Design review of a minibinder against a bacterial rhodanese-like protein

The target is a bacterial rhodanese-like domain-containing protein, or possibly one domain of it. The binding site is a mostly helical surface where hydrophobic side chains lie among arginines and small polar residues.

Target sequence: LHKPTDDPVLDVRRREEFERSHNAVAVNIPVNELMGRMDEVPAARLWVHCASGYRSAVAASLLQRDGHDVVHVDANFRELKKSGLPMA

Starting binder, 73 residues: NRFHRFLEYLFLAMLDVEKDKKKLEYFLENYLVPDPSEEQIVRGAEEFLRENFSPEQRREIARRVAELFRRDQ

The predicted pose of the binder on its target:
Amino acid sequence: LHKPTDDPVLDVRRREEFERSHNAVAVNIPVNELMGRMDEVPAARLWVHCASGYRSAVAASLLQRDGHDVVHVDANFRELKKSGLPMA
Amino acid sequence: NRFHRFLEYLFLAMLDVEKDKKKLEYFLENYLVPDPSEEQIVRGAEEFLRENFSPEQRREIARRVAELFRRDQ
Repeated sequence: LHKPTDDPVLDVRRREEFERSHNAVAVNIPVNELMGRMDEVPAARLWVHCASGYRSAVAASLLQRDGHDVVHVDANFRELKKSGLPMA
Repeated sequence: NRFHRFLEYLFLAMLDVEKDKKKLEYFLENYLVPDPSEEQIVRGAEEFLRENFSPEQRREIARRVAELFRRDQ
């Protein structure tokens, strides 16, 4: 689960989930809003996650179809918290 | 994960058939949250397809999903 420190992280959970706890450097675009907010997605290699992997699997497909270089994080959010990632 | 692949292919197939993206945004918001089981996702997808797509559209969606799996081999 180690990524280069400057790669952006996209969290595709609901806003309320993000506000309760999130990776400190993640940007939130809920998956249902992603198709209409593609212009906000960073152009660099993008790490995508959600809570259980289902939403981020769909999000990764949409982003890849739009031309992004995507790393899909297929780990649940609880595991990401335990791995020592900075949180906010 | 084969179920993640199924879900990806199902969504992409629906997107190719449905022009009104708001229906698909509703699916994403209401059938993939919070943490549903695979069984709940399947039942929800069946309900969503029945309520939002004609029988002909559902056959086309199924054909597209099968084609995507075939290409994945």

Every structure and every effect on binding described here is computed from models of the complex, and none is measured.

At the start, the binder's first helix lies along target Y54, A57, V58 and S61 and forms a salt bridge with target R65. Its second helix meets target R14, V31 and N32, the following loop reaches target S52 and R55, and its third helix touches target Y54. All mutations are in the binder, and each candidate is made from the best design so far, called the parent.

With E to I at position 25, E to D at position 29 and D to N at position 35, predicted binding comes out weaker than for the parent. The parent's E25 and E29, on the second helix, lie against target N32, E29 also pairs with target R14, and loop residue D35 hydrogen-bonds to target S52. The candidate cannot be placed reliably. The shorter aspartate may fall short of the arginine, although two negative charges also disappear.

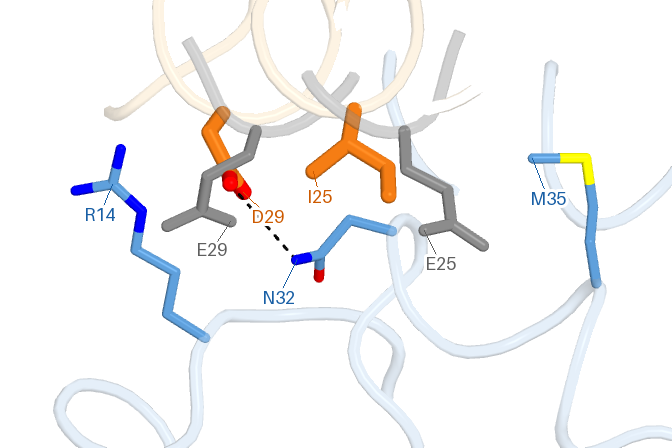
E to D at position 29 and E to I at position 25 near target R14, N32 and M35, with old side chains gray, new ones orange and target residues blue. These views use one predicted model apiece and draw its polar contacts as dashes; the text counts only contacts that most of the models share.

The binder with L to P at position 12 and K to H at position 21 should bind far less avidly than the parent. The parent's L12 rests on target R65, while its K21 only grazes target M35. No dependable complex emerges. Proline lacks the backbone hydrogen a helix needs, so distortion of the first helix is a plausible cause.

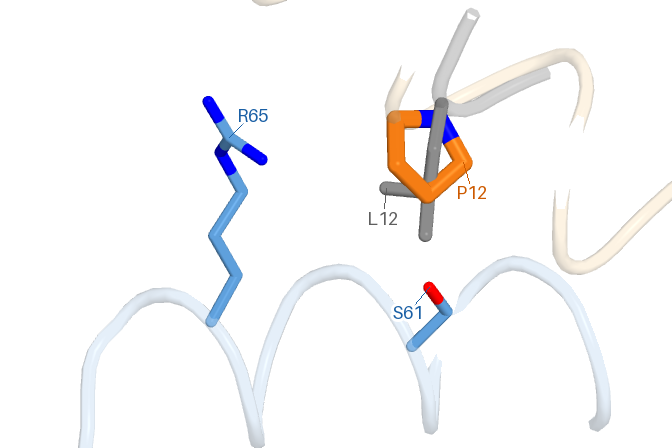
L to P at position 12, beside target S61 and R65.

I'd call E to H at position 8, L to M at position 15 and V to L at position 33 a predicted winner over the parent. On the first helix, E8 touched target A57 and hydrogen-bonded to target S61. H8 keeps both partners and adds packing against target A60, with hydrogen bonds to target Q64 and the backbone of A57 and S61. Its ring offers a flat face and polar nitrogens, which may suit this mixed patch. Binder residue 15 moves from target M35 to S61, L62 and R65, while residue 33 largely leaves target R14 and R55. Binder N1 also gains a backbone hydrogen bond to target D74. The credit cannot be divided, and all three mutations carry forward.

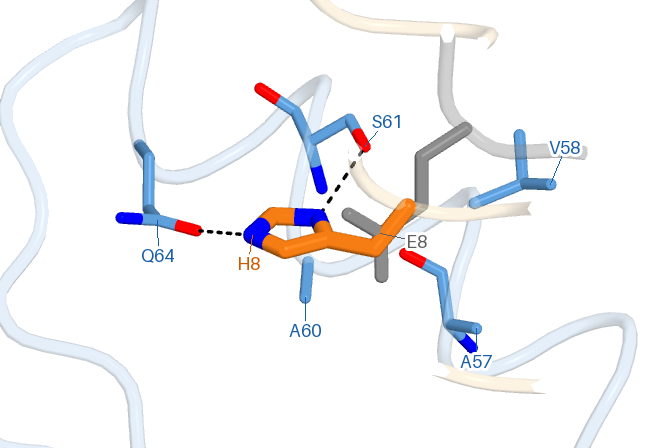
E to H at position 8, among target A57, V58, A60, S61 and Q64.

The modelled affinity conferred by L to I at position 24, E to G at position 38 and I to V at position 41 roughly equals the parent's. Binder I24 still touches target M35 and binder V41 still touches target Y54, as expected of conservative exchanges. Residue 38, on the third helix, trades packing against that tyrosine for a backbone hydrogen bond. Small gains and losses may cancel, and the parent stays.

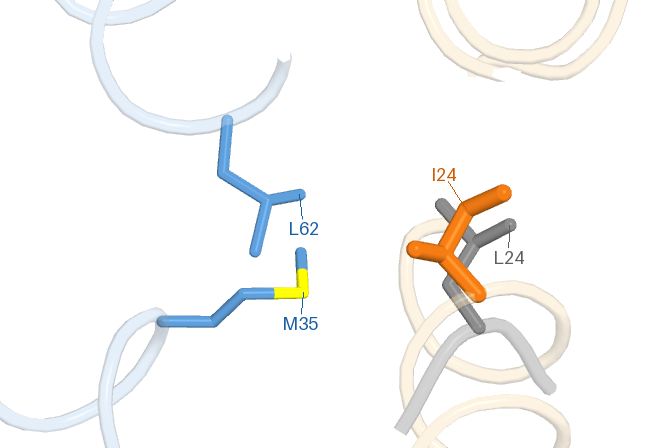
L to I at position 24, near target M35 and L62.

The candidate with L to M at position 12 and L to A at position 24, set against the parent, is predicted to be a far weaker binder. The parent's L12 covers target S61 and R65, and its L24 meets target M35. The new binding mode is uncertain. A more flexible side chain on one helix and a much smaller one on the other could loosen both contacts.

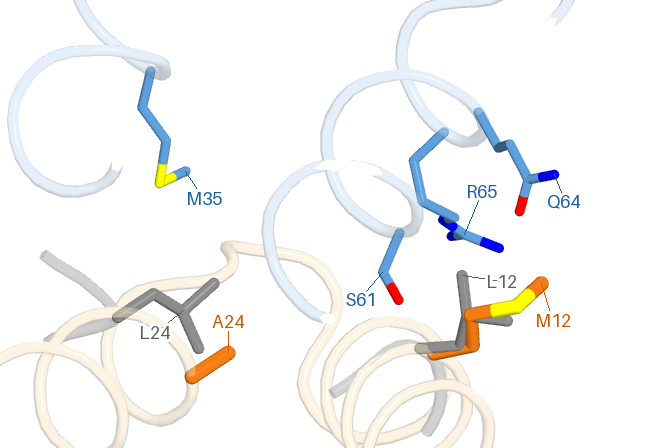
L to M at position 12 and L to A at position 24, with target M35, S61, Q64 and R65.

With L to H at position 7 and E to L at position 29, computed binding is weaker than for the parent. Both positions keep their partners, target Y54 and N32 respectively. Nearby, binder H4 loses its hold on target S52 and H72, and binder F11 leaves target S61. A polar ring replacing leucine may shift the first helix, or leucine may suit the asparagine poorly, but the contacts do not settle which.

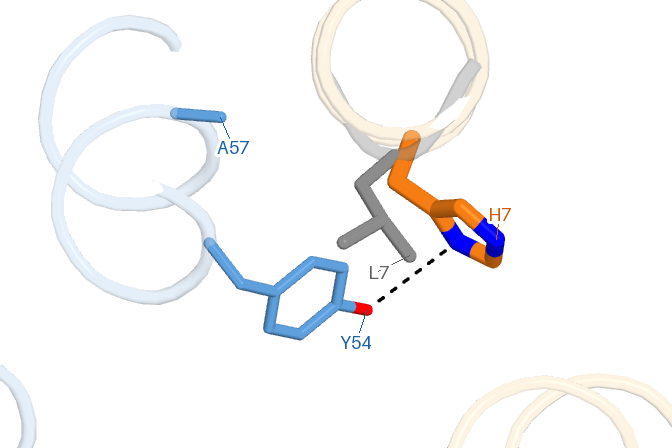
L to H at position 7, beside target Y54 and A57.

The binder with L to Q at position 24 and E to I at position 29 should bind much less avidly than the parent. These second-helix mutations put an amide where leucine met target M35, and a branched hydrocarbon where glutamate met target N32. Isoleucine cannot hydrogen-bond through its side chain and is less favorable in a helix, but without a trustworthy model the cause remains open.

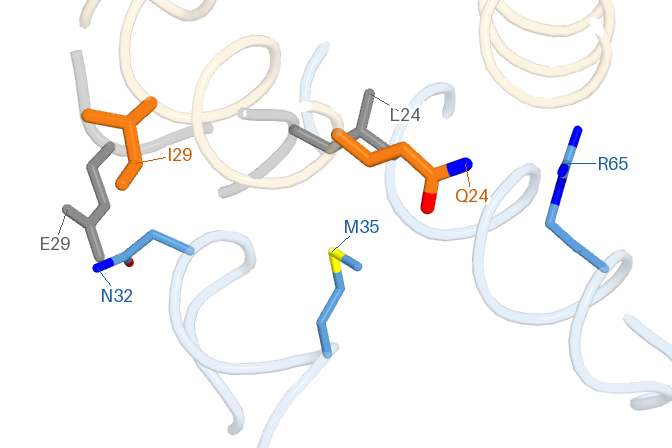
L to Q at position 24 and E to I at position 29, with target N32, M35 and R65.

I'd call H to Y at position 8, D to E at position 16 and L to A at position 28 a predicted loser by a wide margin. In the parent, H8 hydrogen-bonds around target S61, D16 pairs with target R65, and L28 sits against target N32, M35 and L62. The candidate finds no convincing placement. Tyrosine may be too large for the histidine's site, glutamate lengthens the acid, and alanine probably leaves a gap.

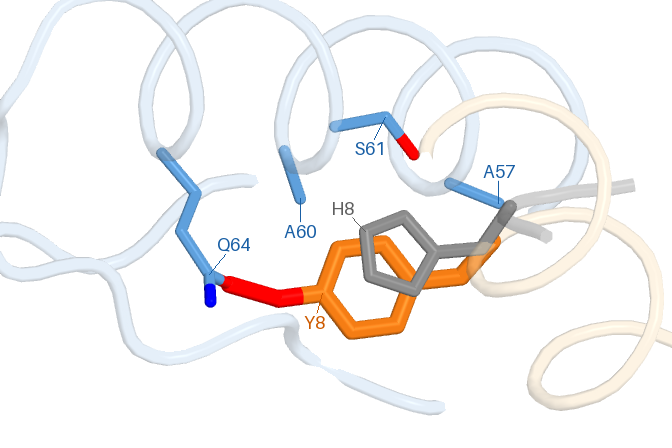
H to Y at position 8, with target A57, A60, S61 and Q64.

The expected affinity with L to V at position 12, K to A at position 21 and E to R at position 25 trails the parent's badly. The parent's K21 and E25 both lean on target M35, and its L12 on target S61 and R65. The new contacts are unresolved. Valine and alanine have less reach, and a possible helix-stabilizing charge pair between binder positions 21 and 25 is removed.

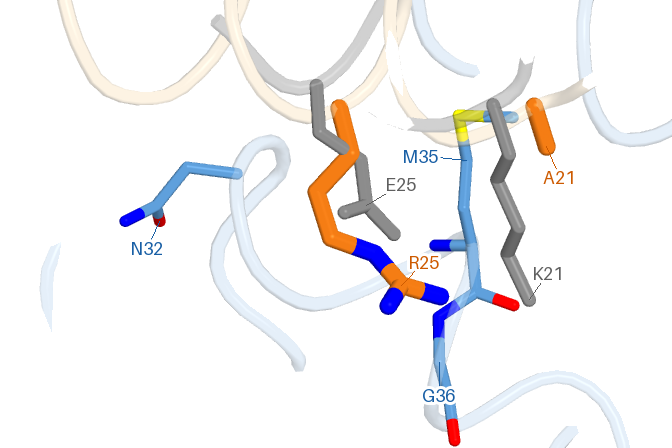
E to R at position 25 and K to A at position 21, near target N32, M35 and G36.

The candidate with H to Q at position 4, K to Y at position 21 and E to M at position 25 is modelled as a weaker binder than the parent. Binder Q4 keeps the histidine's contacts with target S52, G53, Y54 and H72, but only touches target D74, where H4 made a hydrogen bond. Binder Y21 and M25 stay on target M35, while binder L24 loses it and binder F11 and L12 leave target L62 and R65 respectively. Either the missing bond or the thinner packing could be responsible.

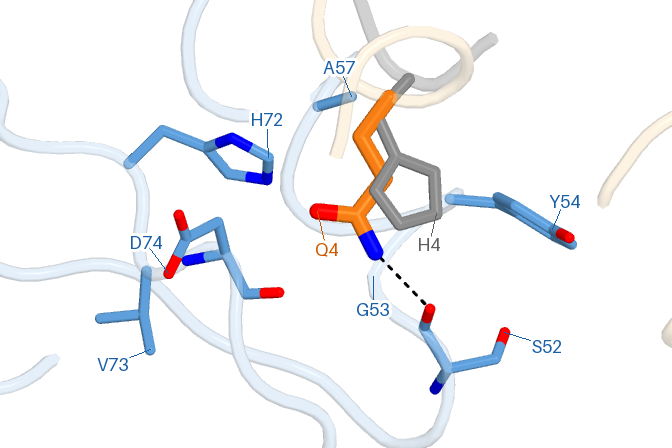
H to Q at position 4, with target S52, G53, Y54, H72 and D74.

With D to Q at position 16 and L to M at position 32, predicted binding comes out far weaker than for the parent. Neutral glutamine cannot preserve the salt bridge from binder D16 to target R65, and methionine is more flexible than the loop leucine that rests on target R55 and V58. No reliable arrangement is found, perhaps because two separate anchors weaken together.

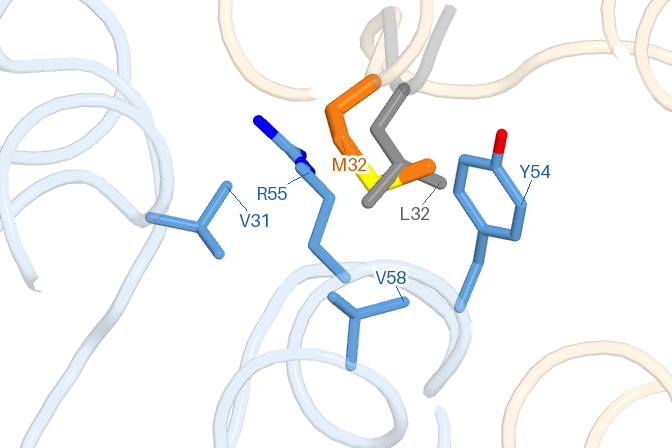
L to M at position 32, among target V31, Y54, R55 and V58.

The binder with L to F at position 7, D to H at position 16 and L to R at position 28 should bind far less avidly than the parent. These mutations enlarge a residue touching target Y54, remove the acid paired with target R65, and put a charge where leucine met target M35 and L62. Burying arginine there is likely to be costly, though the candidate's own placement is uncertain.

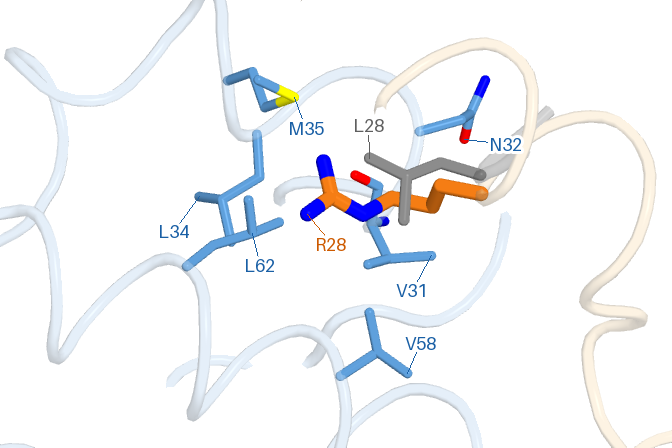
L to R at position 28, laid onto the parent's pose near target V31, N32, M35, V58 and L62.

I'd call L to H at position 24 with P to M at position 36 a large predicted win over the parent. Binder H24 touches target M35, as leucine did. In the loop, M36 retains proline's packing against target Y54 and adds a backbone hydrogen bond to it. The backbones of binder L33 and D35 now bond to that tyrosine too, and binder L32 packs against it, while binder F3 and E38 let go. Replacing proline frees a backbone amide and may let the loop settle around the tyrosine, although neither mutation is tested alone. Both carry forward into the new parent.

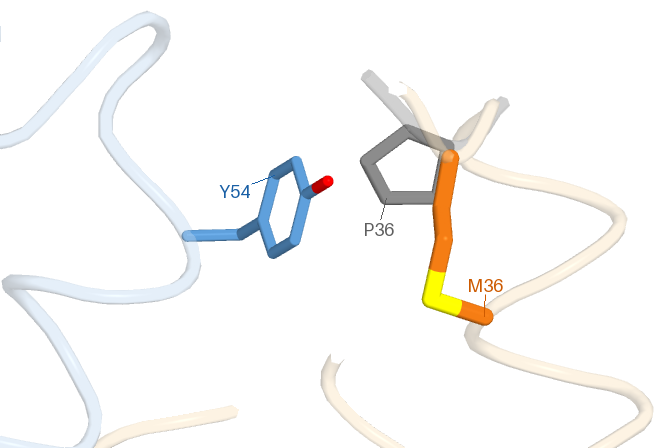
P to M at position 36, beside target Y54.

The computed affinity conferred by F to E at position 11, L to N at position 12 and L to K at position 28 falls far below the parent's. Together, the original side chains cover target M35, V58, S61 and L62 and their neighbors. The candidate has no well-defined position, probably because charged and polar groups must shed water against this largely hydrophobic patch with little in return.

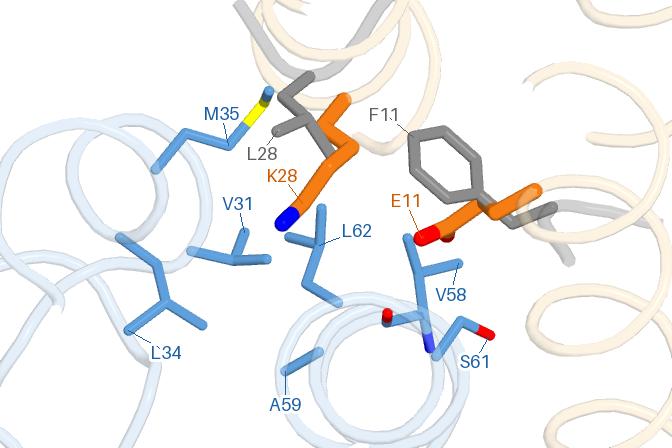
L to K at position 28 and F to E at position 11, laid onto the parent's pose near target V31, M35, V58, S61 and L62.

The candidate with E to F at position 25, L to G at position 32 and I to L at position 41 is predicted to be a much weaker binder than the parent. The parent's L32 nestles among target V31, Y54, R55 and V58, while its E25 touches target M35 and its I41 target Y54. The new interface cannot be read with confidence. Glycine would empty the leucine's site and loosen the loop, making it the likeliest suspect.

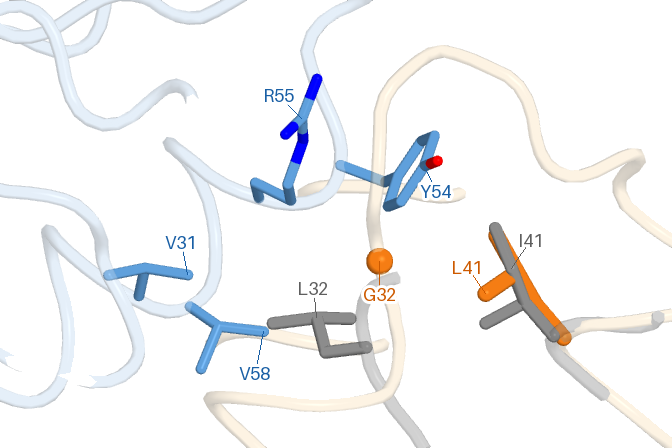
L to G at position 32 and I to L at position 41, laid onto the parent's pose with target V31, Y54, R55 and V58.

With L to K at position 12, D to N at position 35 and I to V at position 41, modelled binding is far weaker than for the parent. Binder N35 and V41 preserve the contacts with target Y54. Binder K12 keeps target S61 but loses target R65, which now has binder K19 close by, and binder L32 leaves target R55. Repulsion between positive charges around target R65 is a reasonable explanation.

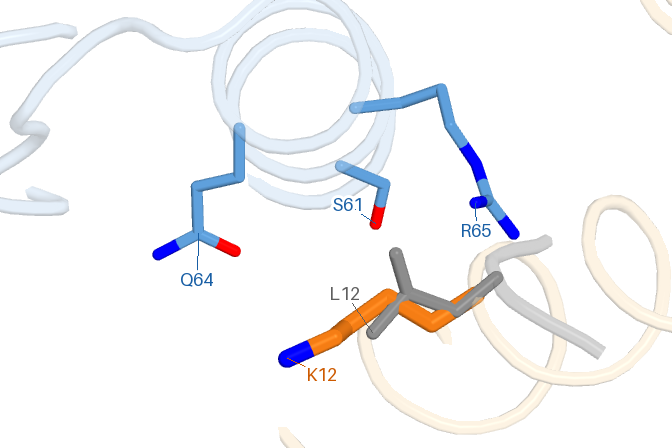
L to K at position 12, near target S61, Q64 and R65.

The binder with H to E at position 8, K to R at position 22 and P to G at position 34 should bind less avidly than the parent. Binder E8 touches target A57 and S61 without the histidine's hydrogen bonds. Binder G34 only skims the surface where proline rested on target R14 and R55, and position 22 has no lasting contact either way. This fits a useful role for H8, though a looser loop may share the blame.

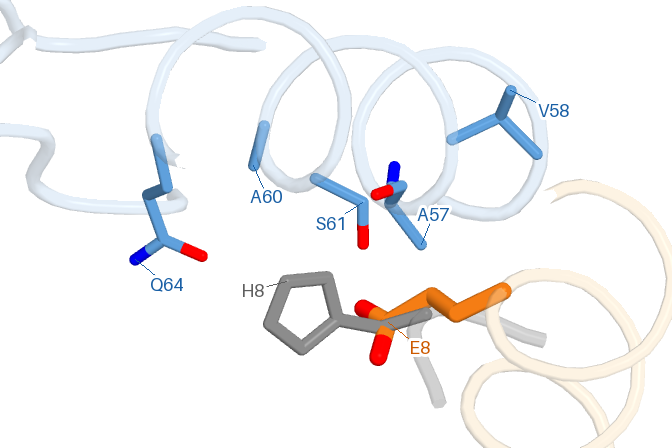
H to E at position 8, among target A57, V58, A60, S61 and Q64.

The best design overall carries E to H at position 8, L to M at position 15, L to H at position 24, V to L at position 33 and P to M at position 36. Its interface is confidently modelled, and it is predicted to bind far better than the start.

Final sequence: NRFHRFLHYLFLAMMDVEKDKKKHEYFLENYLLPDMSEEQIVRGAEEFLRENFSPEQRREIARRVAELFRRDQ

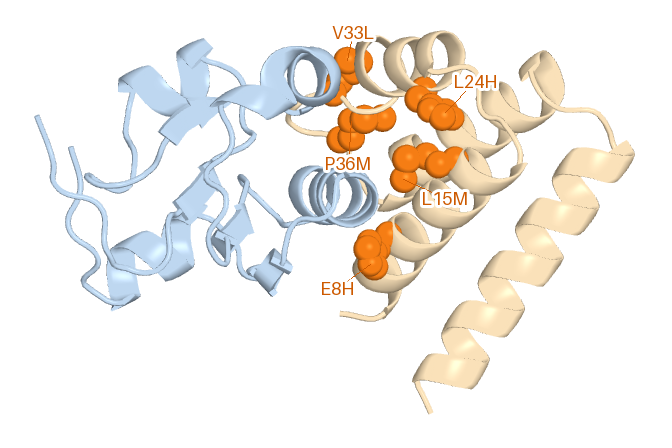
The whole final complex, with the target pale blue, the binder pale orange and side chains that differ from the start as orange spheres.

The predictions favor a hydrophobic center, with binder F11, M15, L28 and L32 covering target V31, M35, V58 and L62. Around it they favor histidine at position 8 for target S61 and Q64, histidine at position 4 for target D74, and leucine at 12 and aspartate at 16 for target R65. Target Y54 is best served by nonpolar packing from binder L7, M36 and I41, and by a loop whose backbone can hydrogen-bond to it.

Because the mutations come in groups, these preferences are inferences. Still, every candidate altering binder L12, D16, L28 or L32 is predicted to bind far worse, even when the replacement is conservative. The predictions argue for keeping those residues, and against charges in the hydrophobic center, small side chains at positions 28 and 32, and added positive charge near target R65.